How does a binder grip an exposed phenylalanine surrounded by charged side chains? That is the problem posed by this site on a DUF2384 domain-containing protein from Pseudomonas. Covering an aromatic ring takes nonpolar surface, yet the neighboring aspartates, glutamates and lysines need either water or polar partners. All structures and binding effects described here come from computation, not measurement.

Target sequence: MLIPQKPVRPSLLREAKMLAMGKTRILNSGDWLTAQEVAELAQLKTTNARSQPNKWKRAGRIFALRHEGVDYFPAYGLDPLTGYRPLADLAEVVAILESKKDGWGMAFWFGSSNSMLAGKPPKEVLKDFPESVVDAAKDEVCRIFHG

The starting minibinder, 66 residues long: MSLAERLDRVYEEFKRKPPKSDEEFRRFARKLRELAKEAREAGDQELLKRIMEIYSEVLDESPFRQ

The two are predicted to dock like this:
Amino acid sequence: MLIPQKPVRPSLLREAKMLAMGKTRILNSGDWLTAQEVAELAQLKTTNARSQPNKWKRAGRIFALRHEGVDYFPAYGLDPLTGYRPLADLAEVVAILESKKDGWGMAFWFGSSNSMLAGKPPKEVLKDFPESVVDAAKDEVCRIFHG
Amino acid sequence: MSLAERLDRVYEEFKRKPPKSDEEFRRFARKLRELAKEAREAGDQELLKRIMEIYSEVLDESPFRQ
């Protein structure tokens, strides 16, 4: 019999369910694009257009989350004014956060109300007020260090 | 004129003539971003908080941005 005793398993199960619900909410937000979808949106003309979003990620210009073996890129990190290339200021935010957060951690942070942004999530502020998102990212990393 | 007085003027302009287009919104946001830069350089965290509260209000009252 491999079924463990109930008291420990139910609390771990509840935590796992809450995490899974949060990930599902993020994926269903409409913000997440495959590399192919990014390439189509940005009208990339190279022979390996589908590889460009991952090249951007490796260069630190954008981040991705990985779900069931597939990388997804945030639409809110792409700039329609440059033909849907990464927002110029996103690289700095990613650089600040990456010491403490992986792609899912960044996705949760960008999607969550932020008190430094008057309750707006960073994803809603990034395009038009990127400097405030940089400030919020610095505060996020500093707060983790202190507590 | 103090940074706080300049922010008051920007906020009064918004109340008098709210942005009606994406271009007008970006123009307003630019004014707030310039004030925020100066407040940040001055270390004025209370003013930064107030600027973000105003930005949030302007965004909430700009439905054409969706």

At the outset, binder residues R33, A36, I51, M52 and Y55, from helices 2 and 3, gather around target F129. Binder R33, R40, D60 and R65 form salt bridges with target E131, D135, K120 and D128, respectively. Each candidate is made from, and compared with, the best design so far, called the parent sequence.

## Candidate 1

What happens when F25I, M52L and Y55R are combined?

Result: Predicted affinity falls sharply, and the binder cannot be placed reliably. In the parent sequence, F25 rests against target D128, while M52 and Y55 help cover target F129. Arginine at 55 plausibly brings charge into a nonpolar contact, though the three effects cannot be separated.

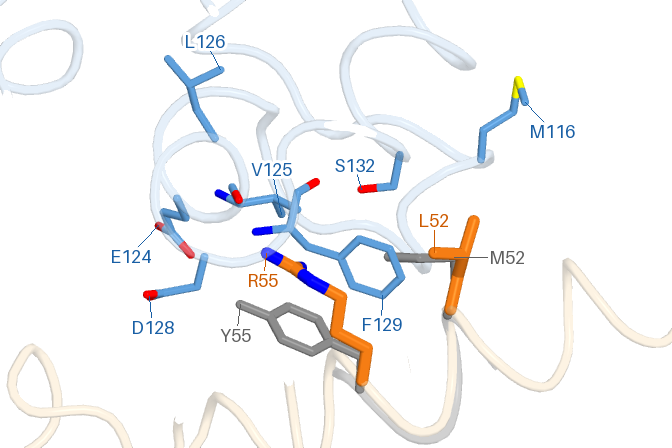
M52L and Y55R, overlaid on the parent's pose near target V125, F129 and S132, with old side chains gray, new ones orange and target residues blue. Here and below, any dashes link polar atoms that lie close in one sampled model; the text follows the consensus of the predictions, so the two can differ.

## Candidate 2

How does the binder respond to A29G, R33M and E53D?

Result: There is a large predicted loss, with no dependable binding pose. Binder A29 and E53 only graze the target, but R33 lies against target F129 and P130 and pairs with E131. Methionine cannot form that salt bridge, and glycine may also loosen helix 2.

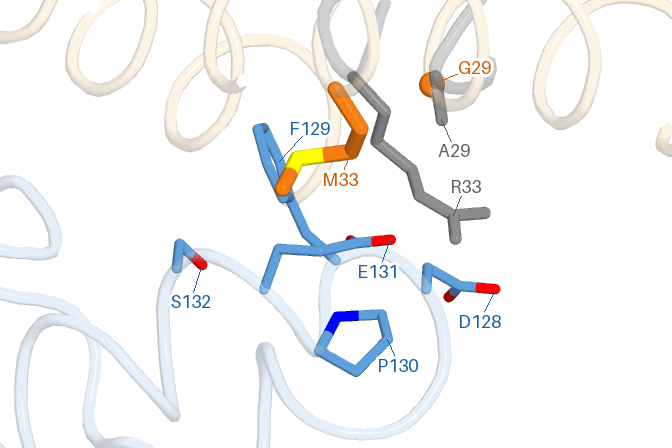
R33M and A29G, overlaid on the parent's pose beside target D128, F129, P130 and E131.

## Candidate 3

What is the effect of R26E, A36Y and S56A?

Result: The predicted effect is strongly positive, and all three mutations enter the parent sequence. Binder A36, on helix 2, touches only target F129; tyrosine also reaches E131, S132 and D135, hydrogen bonding to D135. Binder A56 keeps serine's contact with target K120, E26 has no stable partner, and binder K37 gains a salt bridge to target E131. Tyrosine seems the likeliest contributor, since its ring and hydroxyl suit a nonpolar patch with a polar rim, but it is not tested alone.

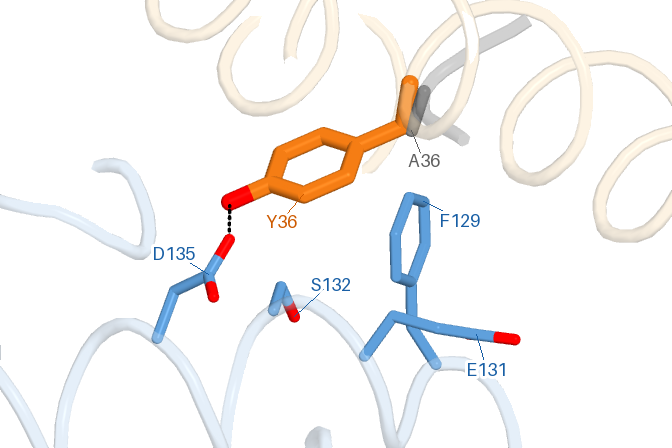
A36Y among target F129, E131, S132 and D135.

## Candidate 4

Where do R33I, M52I and D60M lead?

Result: The combination is computed to be highly unfavorable. The binder shifts, bringing its I33 to target R9, its I52 to target E15, and its M60 to target A20 and K23. Losing the salt bridges to target E131 and K120 may remove what holds the helices over the original site.

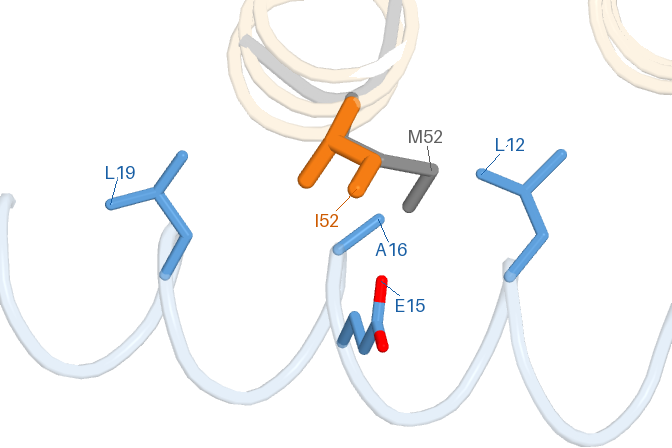
M52I near target L12, E15, A16 and L19, with the old binder overlaid on the new pose.

## Candidate 5

What follows from R33W with A56E?

Result: Predicted affinity falls steeply, and no trustworthy pose emerges. Tryptophan cannot replace binder R33's charge pairing with target E131. Glutamate might seem suited to target K120, but the spot where binder A56 meets that lysine may be too tight for it.

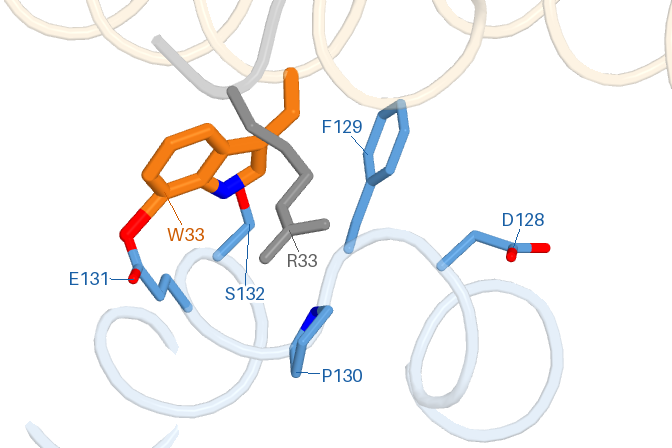
R33W with target D128, F129, P130 and E131.

## Candidate 6

How do L32Y and R65N fare?

Result: They bring a large predicted loss. Binder Y32 makes fuller contact with target F129 than leucine does, but loop residue 65 gives up its salt bridge to target D128. Binder F25 and Y55 also lose contact with target D128 and V125, respectively. Despite new contacts elsewhere, the larger ring may disturb its neighbors' fit.

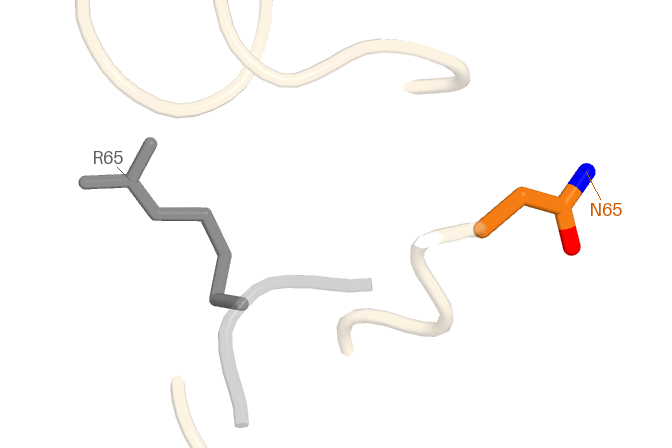
R65N, with the old binder overlaid on the new pose and no target residue near enough to draw.

## Candidate 7

What do F25R, R33E and D60T do together?

Result: The predicted effect is strongly negative, leaving the binder's placement uncertain. Binder E33 would face the like charge of target E131, T60 cannot form a salt bridge with target K120, and position 25 loses the ring that meets target D128. Any of these could contribute.

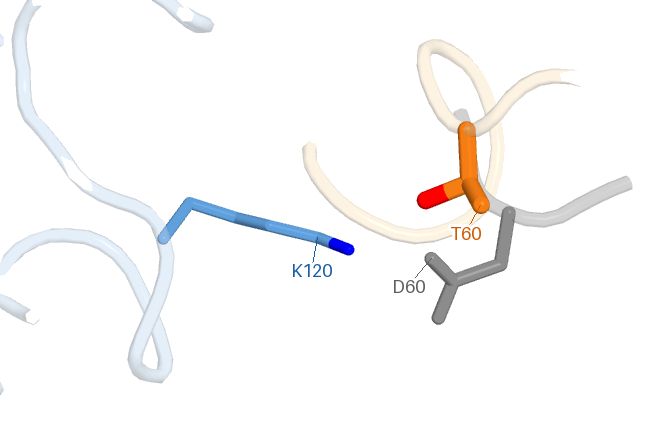
D60T, overlaid on the parent's pose beside target K120.

## Candidate 8

Which way does predicted affinity move with M52L and Y55F?

Result: Predicted affinity rises, and both helix 3 mutations are carried forward. Binder L52 still meets target F129 and S132 but releases L117; binder F55 keeps target D128 and F129 but releases V125. Elsewhere, binder E26 gains a salt bridge to target K127, while Y36 loses some contact. Leucine and phenylalanine may fit more neatly around the target's ring. M52L also appears in candidate 1, suggesting that the loss there owes more to its companions.

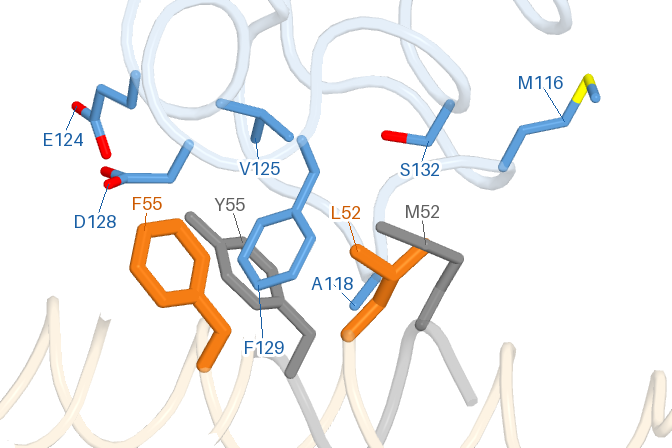
M52L and Y55F near target V125, D128, F129 and S132.

## Candidate 9

What comes of L52Y and D60E?

Result: This pair is computed to be unfavorable. Binder Y52 reaches target L117, A118 and V125 and hydrogen bonds to the L117 backbone, but leaves F129. Binder E60 keeps its negative charge yet only brushes target K120. The new contacts apparently do not repay the lost ring contact and salt bridge.

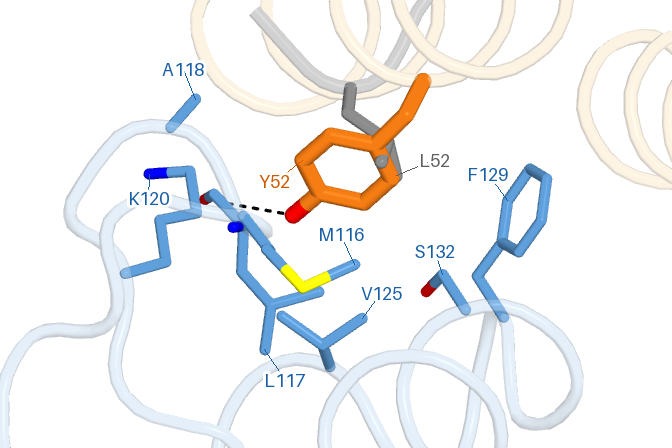
L52Y among target L117, A118, V125, F129 and S132.

## Candidate 10

How do F25R, R33H and R65Q affect the design?

Result: A large loss is predicted. Binder H33 touches target F129 and hydrogen bonds to E131 in place of arginine's salt bridge, and binder E26 loses its pairing with target K127. Weaker charge pairing is one possible cause. Positions 25 and 65 have little target contact before or after, so contacts do not reveal their share.

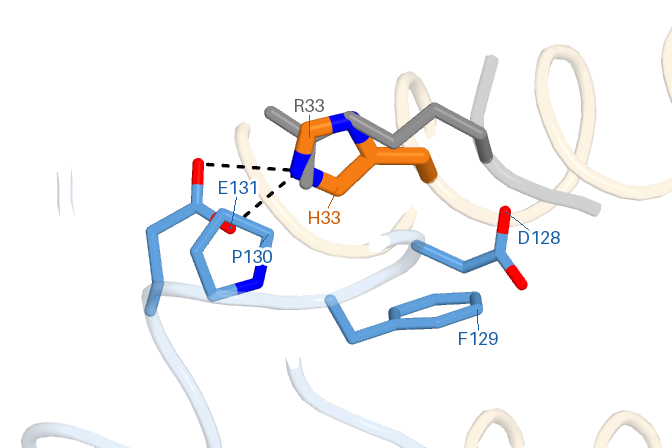
R33H beside target D128, F129, P130 and E131.

## Candidate 11

What is expected from L32H, A56E and D60W?

Result: Predicted affinity falls a long way, with no reliable model of the complex. In the parent sequence, A56 sits against target K120 and D60 pairs with its charge. Enlarging both may crowd the lysine while removing its established partner, and H32 adds polarity near target F129.

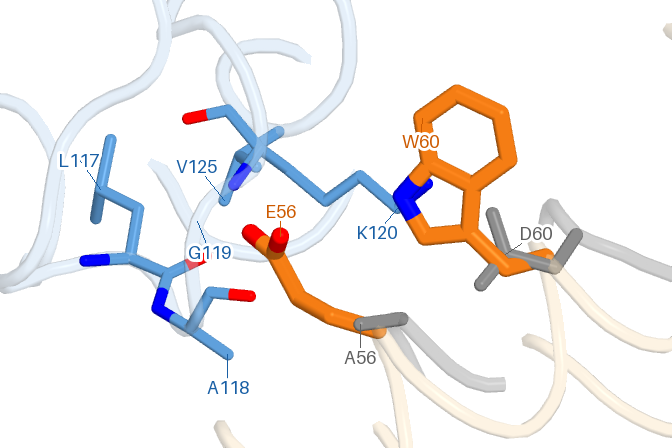
A56E and D60W, overlaid on the parent's pose near target A118, G119 and K120.

## Candidate 12

How does R33H behave alongside R40K?

Result: The predicted effect is negative. Binder H33 again trades the salt bridge with target E131 for a hydrogen bond. Binder K40 still pairs with target D135 but lacks arginine's contact with E131. Both mutations may therefore loosen the hold on the same glutamate.

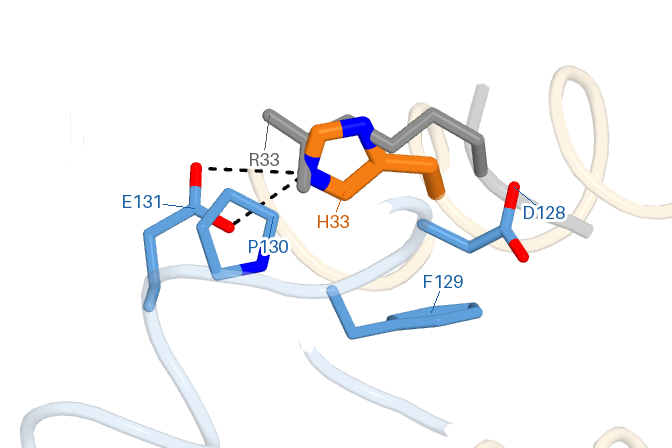
R33H near target F129, P130 and E131.

## Candidate 13

What changes with L32F, L52V and A56Q?

Result: The set is computed to be very unfavorable. Binder V52 touches target L117 instead of F129 and S132, while F32 still only skims the ring. Binder Q56 spreads across target A118 and K120, and binder L59 loses its contact with K120. Valine may be too short to cover F129, and glutamine may displace its neighbor.

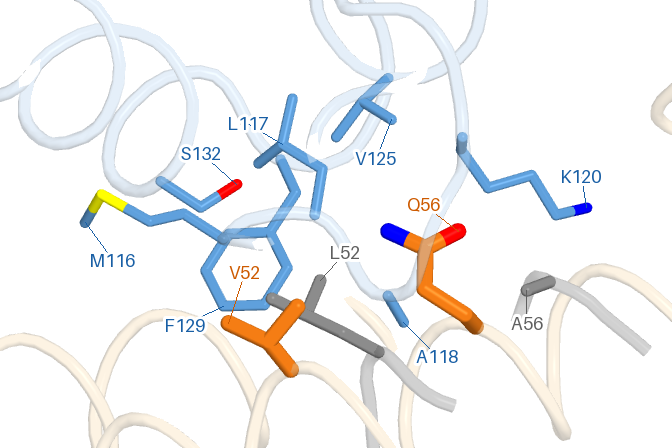
L52V and A56Q with target L117, A118, K120 and F129.

## Candidate 14

What difference, if any, do L35I and L48I make?

Result: They give a predicted gain and join the parent sequence. Neither leucine has a stable target contact; afterward, I35 on helix 2 still has none, and I48 on helix 3 just grazes target S132. Binder Y36, however, gains contact with target E131 and hydrogen bonds to the side chain and backbone of S132. The benefit may be indirect, with repacking inside the binder positioning the tyrosine better.

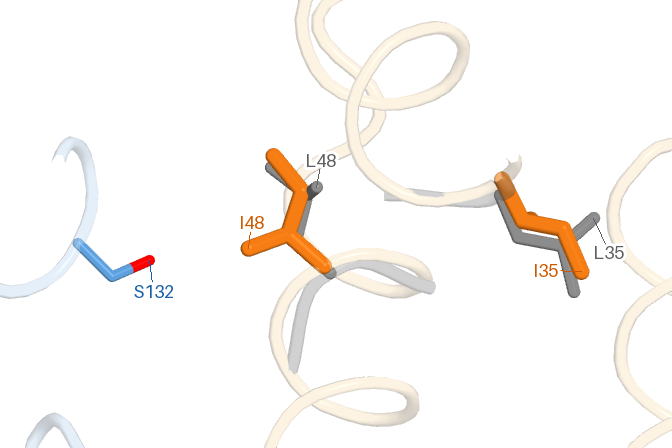
L48I and L35I, shown with target S132.

## Candidate 15

What is the outcome of E26K with Y36T?

Result: Predicted affinity falls markedly. Binder T36 still touches target F129 but loses tyrosine's contact with E131 and its hydrogen bonds to S132. Reversing the charge at binder position 26 removes the bridge to target K127, and binder R33 loses its bridge to E131. New polar contacts from binder R40 and R65 apparently cannot compensate.

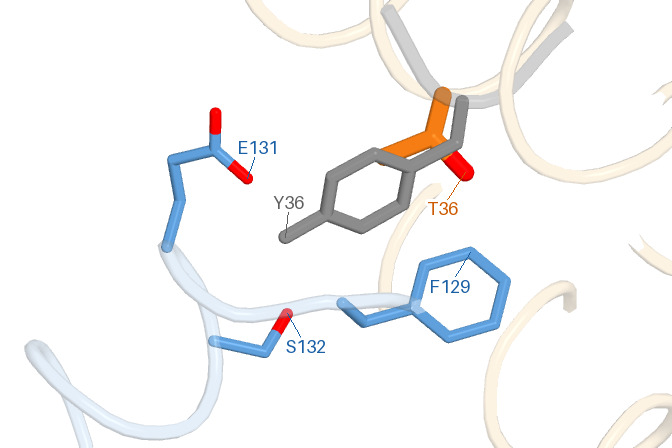
Y36T beside target F129, E131 and S132.

## Candidate 16

How does the design respond to F25Y and R33P?

Result: The predicted loss is large. Binder position 25 stays at the fringe of target D128, but P33 loses both arginine's salt bridge to target E131 and its hydrogen bond to the D128 backbone. Proline may also distort helix 2, which would fit binder E26 parting from target K127.

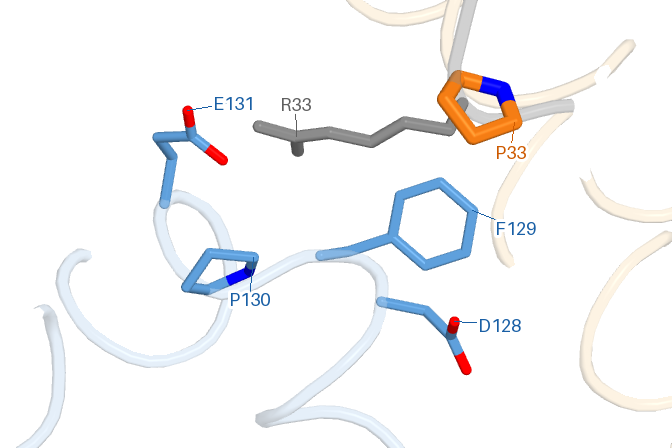
R33P near target D128, F129, P130 and E131.

## Candidate 17

What happens with R40V, I51M and L52S?

Result: The predicted effect is heavily negative, and the binder adopts a different pose. Binder positions 51 and 52 both leave target F129, while V40 lies against target E92, A95 and I96 instead of pairing with D135. A small polar residue in the nonpolar cluster, together with a missing charge, probably undermines the original fit.

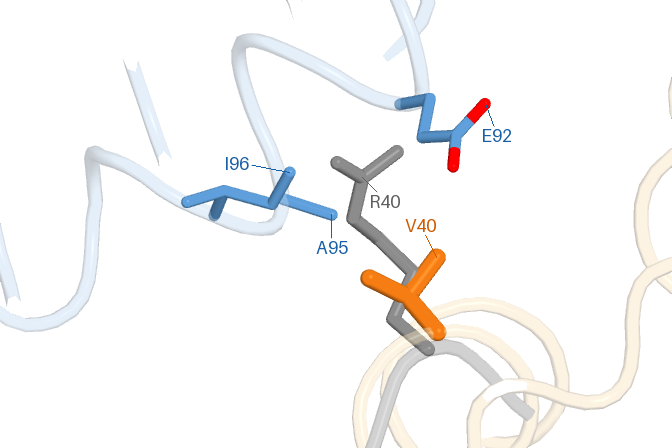
R40V near target E92, A95 and I96, with the old binder overlaid on the new pose.

## Candidate 18

Where do E26D, A29N and L59R leave the binder?

Result: They are computed to be unfavorable. Binder D26 keeps the bridge to target K127, N29 settles against target D128, and R59 exchanges leucine's contact with target K120 for a salt bridge to E124. Binder L52 loses touch with target S132. These contacts do not clearly explain the loss.

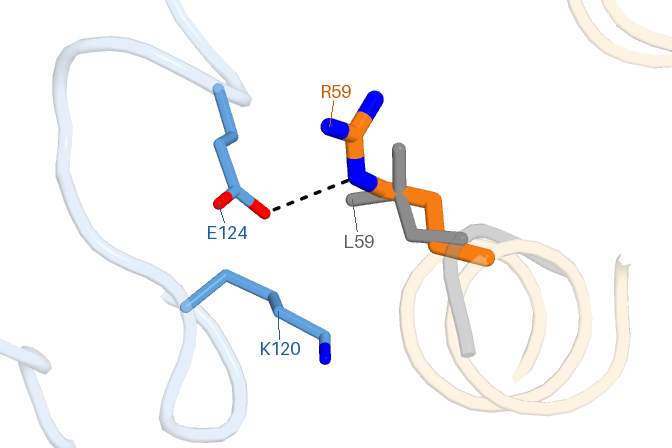
L59R with target K120 and E124.

## Candidate 19

What do R40K and D60Y produce?

Result: They produce a large predicted loss. Binder K40 retains the bridge to target D135, but Y60 gives up target K120 and finds no stable partner. Binder R33 also loses its hydrogen bond to the target D128 backbone. R40K accompanies a smaller loss in candidate 12, which points tentatively to D60Y, although the parent sequences differ.

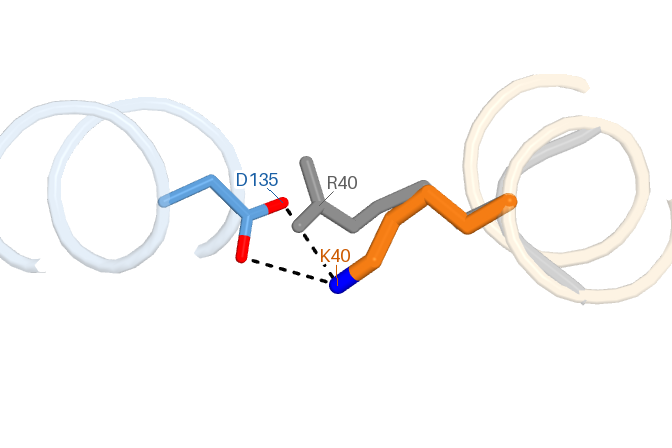
R40K beside target D135, with the old binder overlaid on the new pose.

## The design and its site

The best design is candidate 14, with a large predicted gain over the start and a confidently modelled interface. It carries R26E, L35I, A36Y, L48I, M52L, Y55F and S56A.

Its sequence: MSLAERLDRVYEEFKRKPPKSDEEFERFARKLREIYKEAREAGDQELIKRILEIFAEVLDESPFRQ

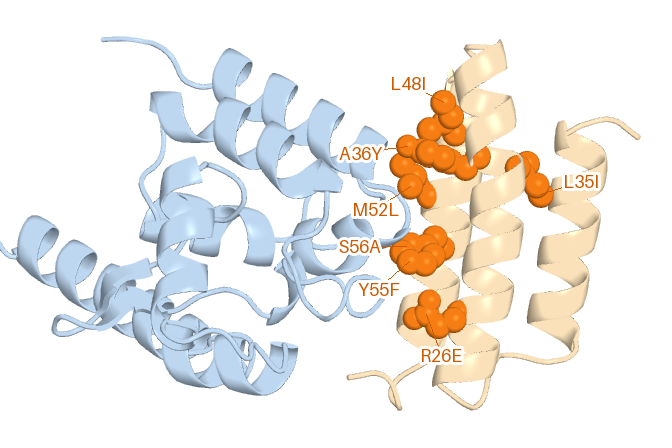
The whole final complex, with the target pale blue, the binder pale orange and side chains that differ from the start as orange spheres.

The predictions favor a nonpolar cover for target F129, built from binder I51, L52 and F55, with Y36 both touching the ring and hydrogen bonding to target S132. Isoleucines at binder positions 35 and 48 appear to support this arrangement. Because the mutations come in groups, each single-position preference is an inference.

Around that center, the predictions favor complementary charges: binder R33 and R40 facing target E131 and D135, and binder E26 and D60 facing target K127 and K120. A small A56 and a nonpolar L59 complete the binder's contact with K120.

They disfavor replacing binder R33 or D60, since every candidate that does so fares worse, even with glutamate at 60. Other choices to avoid are arginine at 55, threonine at 36, long polar side chains at 56, and small, beta-branched or aromatic ones at 52. Extra contacts are not enough: the favored binder keeps F129 covered and the charges around it paired.